The target is a bacterial DUF4440 domain-containing protein.

Target sequence: MSGAGLPADAALAAGLEVLERALHAPAVRADPERLDALLDEDFSEIGSSGQCYGRDAALQEIPLERAQVLIESEQYAVWLLADGLAQVRYRSRHYLDGQPQGWVLRSSLWRRHGDGWRMLFHQGTPEAR

Starting antibody Fv, with heavy chain (HC) and light chain (LC) each numbered sequentially: VH: EVQLVESGGGLIQPGGSLRLSCAASGFKFRVYPMSWVRQAPGKGLEWVSVIFISGETHYADSVKGRFTISRDNSKNTLYLQMSSLRAEDTAVYYCARTHQYAFEYWGQGTMVTVSS VL: DIQMTQSPFTLSASVGDRVTITCRASQSIGNFLNWYQQKPGKAPKLLIYANDNLQSGVPSRFSGSESGTDFTLTISSLQPEDFATYYCQQGYTYPWTFGQGTKVEIK

Modelled complex:
């Protein structure tokens, strides 16, 4: 696989980590317009439970979360897979009403959209013990 | 800067039909659920219907089967098709942007009068 | 259906008074309780959502609280612009329902 899966340069990696973290911020998650701006028109995800969600479901349900949903994330790595396509890998956990949940390994695909990027795909897998 | 402007109200006989419209501006219409809420003259508020961005709809029991909520995202417009109208449907009808199960912003309302 | 019972129906108060309005839900609704203000001839305005969160632009003299299925809207120091009718509304289950309203009048 030549050229695919290379580490992103520092500027791209930092930029995509900022965008990924924006989707974790409670203020962004509560705001349908900010969410809409970060999600690709073909966005889909597979949740850590194994359930699949489309774009409209995400835009409808994420803002309905309670104010006590906080997300902690770490161990970011960013890979450039093709021109205009990148993968962000990291782990995260949610705090529900102040109670930490288990760690989840995350993989997101970001696709270029104009001068910026939008999340095309997200998948979570519960971290092994 | 959020603006919601209802129209289409008027006087109608029982059994008649009307279509209400709500023109939205100042926000990205397609990403918000939208509701109709009504208020009979001198009375309290009554939720009528909601439409979610998925197209999912819910109705108050008093209007179920007679009213249809719909939206046209390309025109930033919410609709309420009312049929088999009754005297108890007489009210000011408000269009409301719905967020987190609350009615955040409201239009000025349009009056529907159903009289025999 | 969840019935929302407001009390009192009418309340007379003076500028500067602390005003409380109660809304009782006929069953548990969690924090899915919202408060609205309506002045004569005007559309309602959202004041508080999810029991105790102030909507943007609403003065801090307004607050919400709960005890079980009893919800209270408090105006800590009544102002001339606060004379209006107040409604609670539950968003927990369909049909979404409002209380009957509480009219706050000048004494």
């Amino acid at each position: 696989m030549s050229g695919a899966g290379l580490p992103a340069d520092a500027a791209l990696a930092a930029g995509l980590e900022v965008l990924e973290r924006a989707l974790h911020a409670p203020a962004v998650r509560a705001d349908p317009e900010r969410l809409d701006a970060l999600l690709d028109e073909d966005f889909s995800e597979i949740g850590s439970s194994g359930q699949c969600y489309g774009r409209d479901a995400a835009l409808q349900e994420i803002p309905l979360e309670r104010a006590q949903v906080l997300i902690e994330s770490e161990q970011y790595a960013v890979w450039l897979l093709a021109d205009g396509l990148a993968q962000v890998r990291y782990r995260s956990r949610h705090y529900l009403d102040g109670q930490p949940q288990g760690w989840v390994l995350r993989s997101s695909l970001w696709r270029r959209h104009g001068d910026g990027w939008r999340m095309l795909f997200h998948q979570g897998t519960p971290e092994a013990r | 800067e959020v603006q919601l402007v209802e129209s289409g109200g008027g006087l109608i006989q029982p059994g008649g039909s009307l279509r209400l419209s709500c023109a939205a501006s100042g926000f990205k219409f397609r990403v918000y659920p939208m509701s109709w809420v009504r208020q009979a003259p001198g009375k309290g508020l009554e939720w009528v219907s909601v439409i979610f961005i998925s197209g999912e709809t819910h109705y108050a029991d008093s209007v179920k089967g007679r009213f249809t909520i719909s939206r046209d995202n390309s025109k930033n417009t919410l609709y309420l098709q009312m049929s088999s109208l009754r005297a108890e449907d007489t009210a000011v009808y408000y269009c409301a942007r719905t967020h987190q199960y609350a009615f955040e912003y409201w239009g000025q309302g349009t009056m529907v009068t159903v009289s025999s | 259906d969840i019935q929302m019972t407001q009390s009192p129906f009418t309340l007379s108060a003076s500028v500067g008074d602390r005003v409380t309005i109660t809304c009782r839900a006929s069953q548990s609704i969690g924090n899915f309780l919202n408060w609205y203000q309506q002045k004569p001839g005007k559309a309602p305005k959202l004041l508080i959502y999810a029991n105790d969160n102030l909507q943007s632009g609403v003065p801090s003299r307004f607050s919400g609280s709960e005890s079980g299925t009893d919800f209270t809207l408090t105006i800590s120091s009544l102002q001339p612009e606060d004379f209006a009718t107040y409604y609670c509304q539950q968003g927990y289950t369909y049909p979404w329902t409002f209380g009957q309203g509480t009219k706050v009048e000048i004494k």

Every structure and outcome here is a computed prediction, with nothing measured in a laboratory.

Problem 1. Evaluate how HC p.Lys28Ile + HC p.Gln100Arg affects this binder compared with the starting design.

Solution. It probably about matches the starting design, which remains the incumbent, or best design so far. In CDR-H1, HC Lys28 lies against target Glu33 and Asp36 and forms a salt bridge with the latter; uncharged isoleucine keeps only the Glu33 contact. In CDR-H3, HC Gln100 hydrogen-bonds to the backbone of target Pro63, whereas arginine merely grazes Ala30, Pro63 and Leu64. HC Ser54 also loses its hydrogen bond to target Gln60. These losses do not explain the even result.

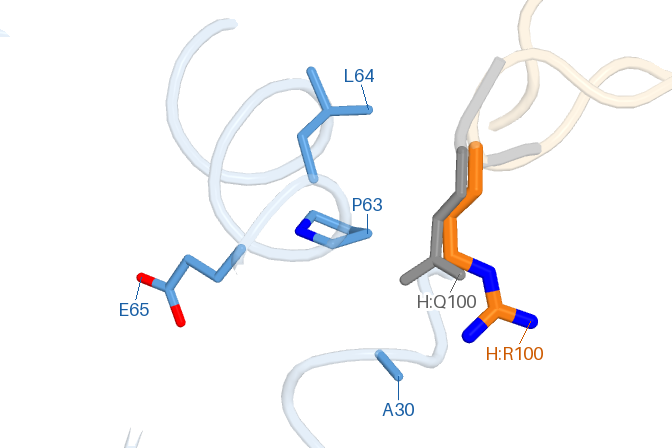
HC p.Gln100Arg, with the old side chain in gray, the new one in orange, and target Ala30, Pro63, Leu64 and Glu65 in blue. These views use one predicted model apiece and draw its polar contacts as dashes; the text counts only contacts that most of the models share.

Problem 2. If we make the swap HC p.Gln100Arg alone, does the binder hold onto the target any differently?

Solution. Yes, it is predicted to lose some hold, so the incumbent stays. Glutamine's amide bonds to the backbone of target Pro63, but the arginine variant cannot be placed reliably. A longer, positive side chain may fit poorly near target Arg66. The comparison suggests that HC Ile28 offsets this cost in step 1.

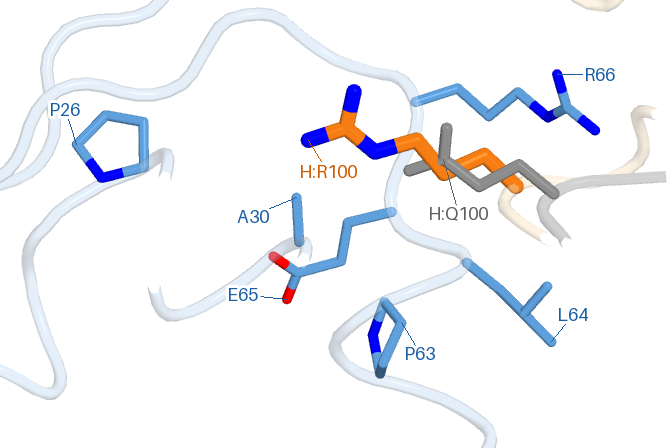
HC p.Gln100Arg beside target Pro26, Ala30, Pro63, Leu64, Glu65 and Arg66.

Problem 3. State how HC p.Tyr101Asn alters the interaction between binder and target.

Solution. The predicted interaction is enhanced, and this variant becomes the incumbent. The CDR-H3 tyrosine rests against target Leu64, which the smaller asparagine hardly reaches, and the hydrogen bond from HC Ser54 to target Gln60 disappears. The contacts alone do not account for the gain; perhaps removing a bulky ring lets the loop settle more comfortably.

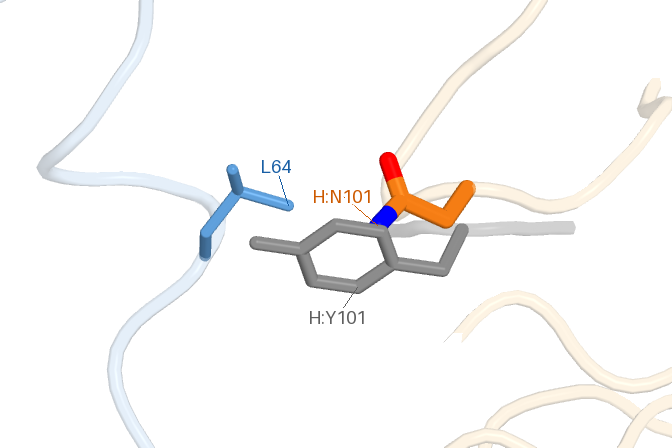
HC p.Tyr101Asn beside target Leu64.

Problem 4. Would HC p.Ile53Val + LC p.Asn31Asp hurt how this binder sticks to the target?

Solution. No, it is predicted to help, and both swaps join the incumbent. In CDR-H2, HC Ile53 touches target Asp56, Leu59 and Gln60, while the shorter valine meets only Asp56. Nearby, HC Ser54 and HC Glu56 gain hydrogen bonds to target Gln60. In CDR-L1, LC Asn31 has no lasting contact, but negatively charged aspartate lies against target Arg66 and forms a salt bridge. Either swap, or both, could supply the benefit.

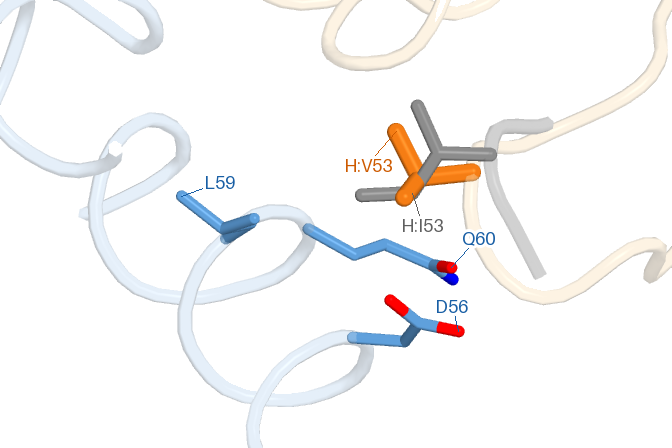
HC p.Ile53Val beside target Asp56, Leu59 and Gln60.

Problem 5. Would the LC p.Asp31Gln variant outcompete the incumbent for the target?

Solution. No, it is predicted to lose by a wide margin. Glutamine is longer than aspartate and lacks the charge needed for the salt bridge to target Arg66, and the model finds no dependable binding arrangement. This suggests that the charge pair is an important anchor for the incumbent, which keeps LC Asp31.

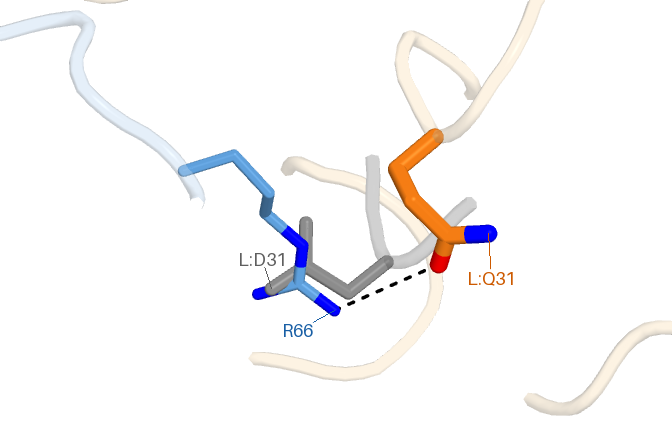
LC p.Asp31Gln beside target Arg66.

Problem 6. Is HC p.Arg30Leu + LC p.Phe32Tyr expected to be affinity-enhancing or affinity-reducing?

Solution. It is expected to be strongly reducing, and neither swap is kept. HC Arg30 in CDR-H1 forms a salt bridge with target Asp36, although it also sits near the like-charged target Arg55. LC Phe32 in CDR-L1 leans on target Arg66. Leucine removes a charge and tyrosine adds a hydroxyl that needs room and a partner, but with the variant's placement uncertain, the cost cannot be assigned to either.

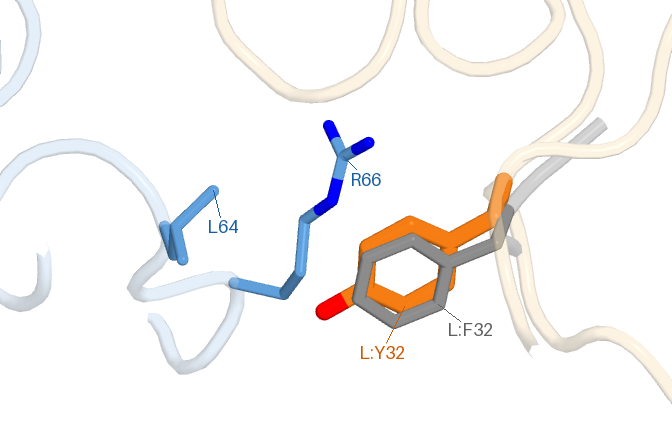
LC p.Phe32Tyr beside target Leu64 and Arg66.

Problem 7. Evaluate how HC p.Ser54Met affects this binder compared with the incumbent.

Solution. It probably underperforms the incumbent and is set aside. The small CDR-H2 serine hydrogen-bonds to target Gln60. Methionine spreads over target Asp56, Ala57 and Gln60 and bonds to Gln60 through its backbone, but it has no hydroxyl, and HC Glu56 loses its own bond to that residue. The added surface seems a poor trade for these polar contacts.

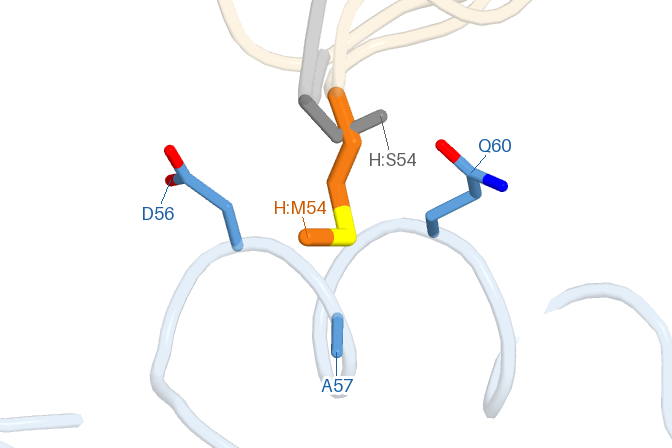
HC p.Ser54Met beside target Asp56, Ala57 and Gln60.

Problem 8. If we swap in HC p.Gln100Ala + HC p.Glu104Ala, does the binder hold on any differently?

Solution. Yes, its predicted hold is far weaker, and the incumbent stands. HC Gln100 bonds to the backbone of target Pro63 and, through its own backbone, to target Arg66. HC Glu104, also in CDR-H3, makes no consistent contact. The double alanine variant yields no trustworthy pose. Losing the glutamine amide is a plausible cause, though the glutamate could matter indirectly by shaping the loop.

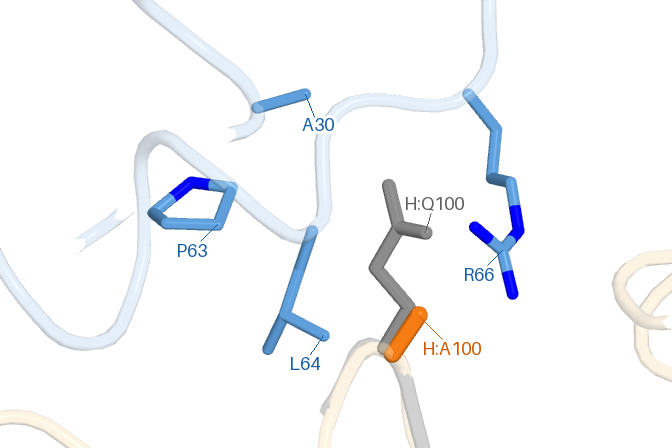
HC p.Gln100Ala, laid onto the earlier design's pose, beside target Ala30, Pro63, Leu64 and Arg66.

Problem 9. State how HC p.Ser54Tyr + LC p.Ala50Leu alters the interaction with the target.

Solution. The modelled interaction is greatly diminished, so both swaps are dropped. HC Ser54 bonds to target Gln60, and LC Ala50 in CDR-L2 just brushes target Arg66. Both replacements are much larger and might crowd these polar sites. The variant's geometry is too uncertain to confirm this, and neither swap is tested alone.

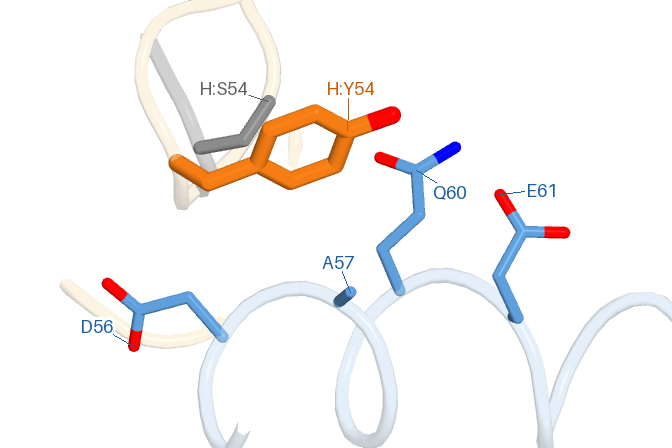
HC p.Ser54Tyr beside target Asp56, Ala57, Gln60 and Glu61.

Problem 10. Would HC p.Arg30Gln + HC p.Gln100Val hurt how this binder sticks?

Solution. Yes, it is predicted to hurt badly, leaving the incumbent unchanged. Neutral glutamine cannot reproduce the salt bridge from HC Arg30 to target Asp36, and valine's side chain cannot donate the hydrogen bond from HC Gln100 to target Pro63. No convincing complex emerges, and either loss could be responsible.

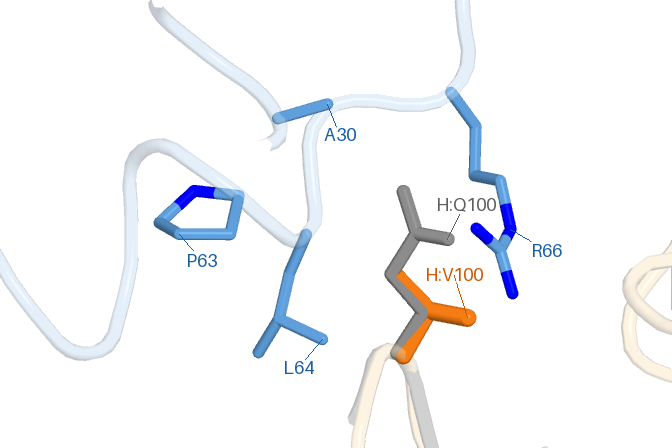
HC p.Gln100Val, laid onto the earlier design's pose, beside target Ala30, Pro63, Leu64 and Arg66.

Problem 11. Would the HC p.Lys28Arg variant outcompete the incumbent?

Solution. No, the prediction is that it would lose, so lysine stays. Arginine preserves the contacts with target Glu33 and Asp36, including the salt bridge, but neighbouring HC Arg30 loses its own bridge to Asp36. The broader guanidinium group may compete for the same carboxylate. Even a swap that conserves charge can disturb a neighbour.

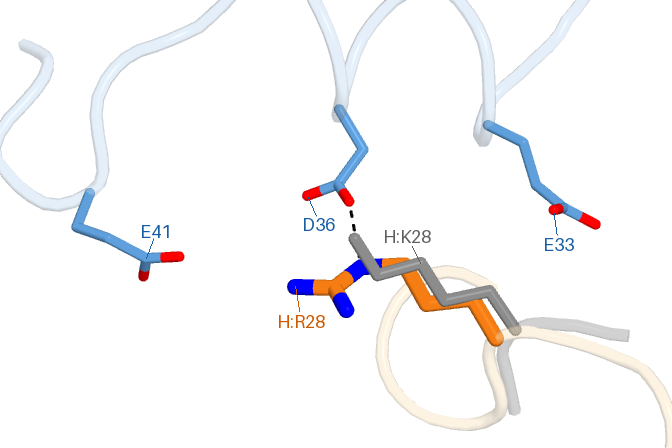
HC p.Lys28Arg beside target Glu33, Asp36 and Glu41.

Problem 12. Is LC p.Phe32Trp expected to be affinity-enhancing or affinity-reducing?

Solution. It is expected to be enhancing, and the variant becomes the incumbent. Phenylalanine rests on target Arg66 alone, whereas tryptophan covers both Arg66 and Leu64. Flat aromatic rings suit arginine side chains, and the larger indole probably helps by also burying part of the nonpolar leucine. The tyrosine of step 6 offers no clean comparison because it comes with another swap.

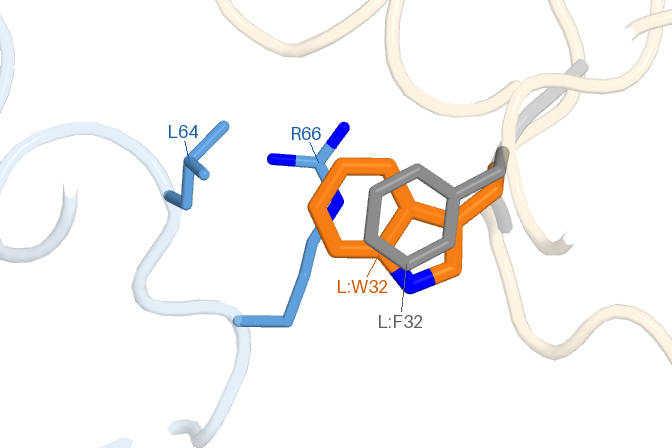
LC p.Phe32Trp beside target Leu64 and Arg66.

Problem 13. Evaluate how HC p.Gln100Arg affects the binder compared with the present incumbent.

Solution. It probably underperforms, and glutamine is retained. Arginine bonds through its backbone to target Arg66 but gives up the hydrogen bond to the backbone of target Pro63. Together with step 2, this suggests that the site prefers a neutral amide to a long, positive side chain.

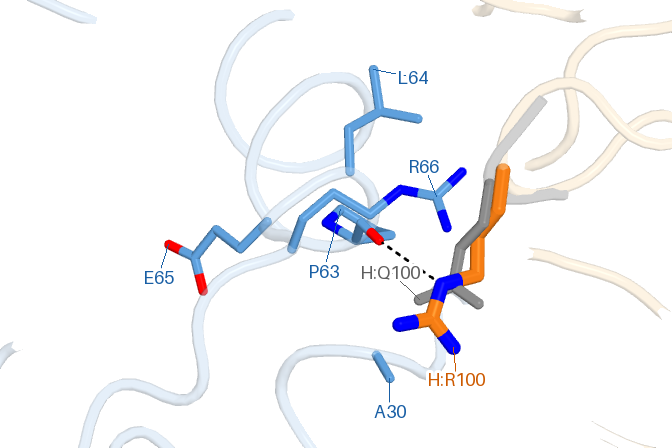
HC p.Gln100Arg beside target Ala30, Pro63, Leu64, Glu65 and Arg66.

Problem 14. If we swap in HC p.Asn101Asp, does the binder hold on any differently?

Solution. Yes, it is predicted to hold far less well, so asparagine stays. HC Asn101 only skims target Leu64. Aspartate, nearly the same size, forms a salt bridge with target Arg66, but the binder shifts and LC Trp32 loses contact with target Leu64. The new charge may pull the interface out of a better arrangement, costing more than the bridge provides.

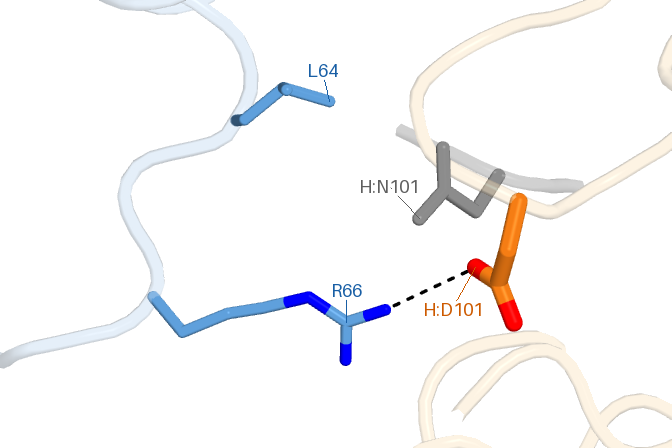
HC p.Asn101Asp beside target Leu64 and Arg66.

Problem 15. State how HC p.Ser54Leu alters the interaction with the target.

Solution. The computed interaction is sharply diminished, and the incumbent remains. Serine here bonds to target Gln60 through both side chain and backbone. Leucine keeps the backbone bond and presses against target Asp56, Ala57 and Gln60. HC Val53 gains a backbone bond to Gln60, while HC Glu56 loses its hydrogen bond there. As with methionine, nonpolar bulk appears to disrupt a useful set of polar side-chain contacts.

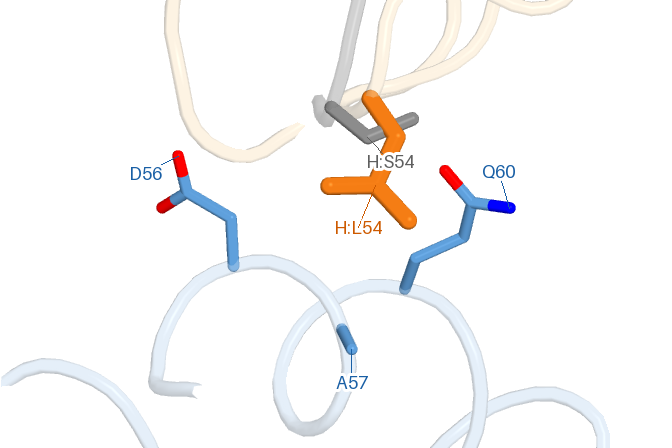
HC p.Ser54Leu beside target Asp56, Ala57 and Gln60.

The best design overall is the incumbent from step 12, carrying HC p.Ile53Val + HC p.Tyr101Asn + LC p.Asn31Asp + LC p.Phe32Trp. It is predicted to be far better than the start, and its interface is modelled with confidence.

Final sequence: VH: EVQLVESGGGLIQPGGSLRLSCAASGFKFRVYPMSWVRQAPGKGLEWVSVIFVSGETHYADSVKGRFTISRDNSKNTLYLQMSSLRAEDTAVYYCARTHQNAFEYWGQGTMVTVSS VL: DIQMTQSPFTLSASVGDRVTITCRASQSIGDWLNWYQQKPGKAPKLLIYANDNLQSGVPSRFSGSESGTDFTLTISSLQPEDFATYYCQQGYTYPWTFGQGTKVEIK

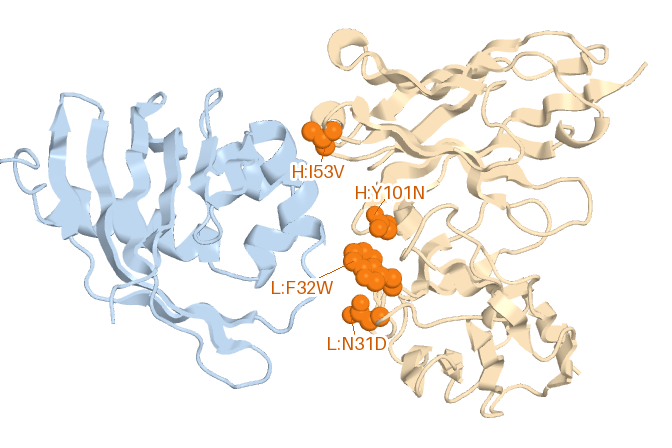
The whole final complex, with the target in pale blue, the binder in pale orange, and side chains that differ from the start as orange spheres.

Around target Leu64 and Arg66, the predictions favor aspartate at LC 31 to pair with the arginine and a broad aromatic, tryptophan, at LC 32 to cover both residues. HC 101 does better with small, neutral asparagine than with tyrosine or aspartate. HC 100 does best with glutamine, whose amide reaches the backbone of target Pro63.

Around target Gln60, they favor a small hydroxyl side chain at HC 54, with HC Glu56 adding a hydrogen bond and HC Phe52 an aromatic contact. Valine at HC 53 fits against target Asp56, though its separate contribution is unknown.

Along the target helix from Ala30 to Asp36, the favored design keeps HC Val31, Tyr32 and His99, all untested, and a salt bridge from HC Lys28, which step 1 suggests may be dispensable. HC Arg30 also stays, although its bridge to target Asp36 is absent from the final model.

The predictions argue against bulk at HC 54, arginine at HC 28 or HC 100, removing the charge at LC 31, and adding a negative charge at HC 101. They favor new contacts that leave the existing partners of target Gln60, Pro63, Leu64 and Arg66 in place.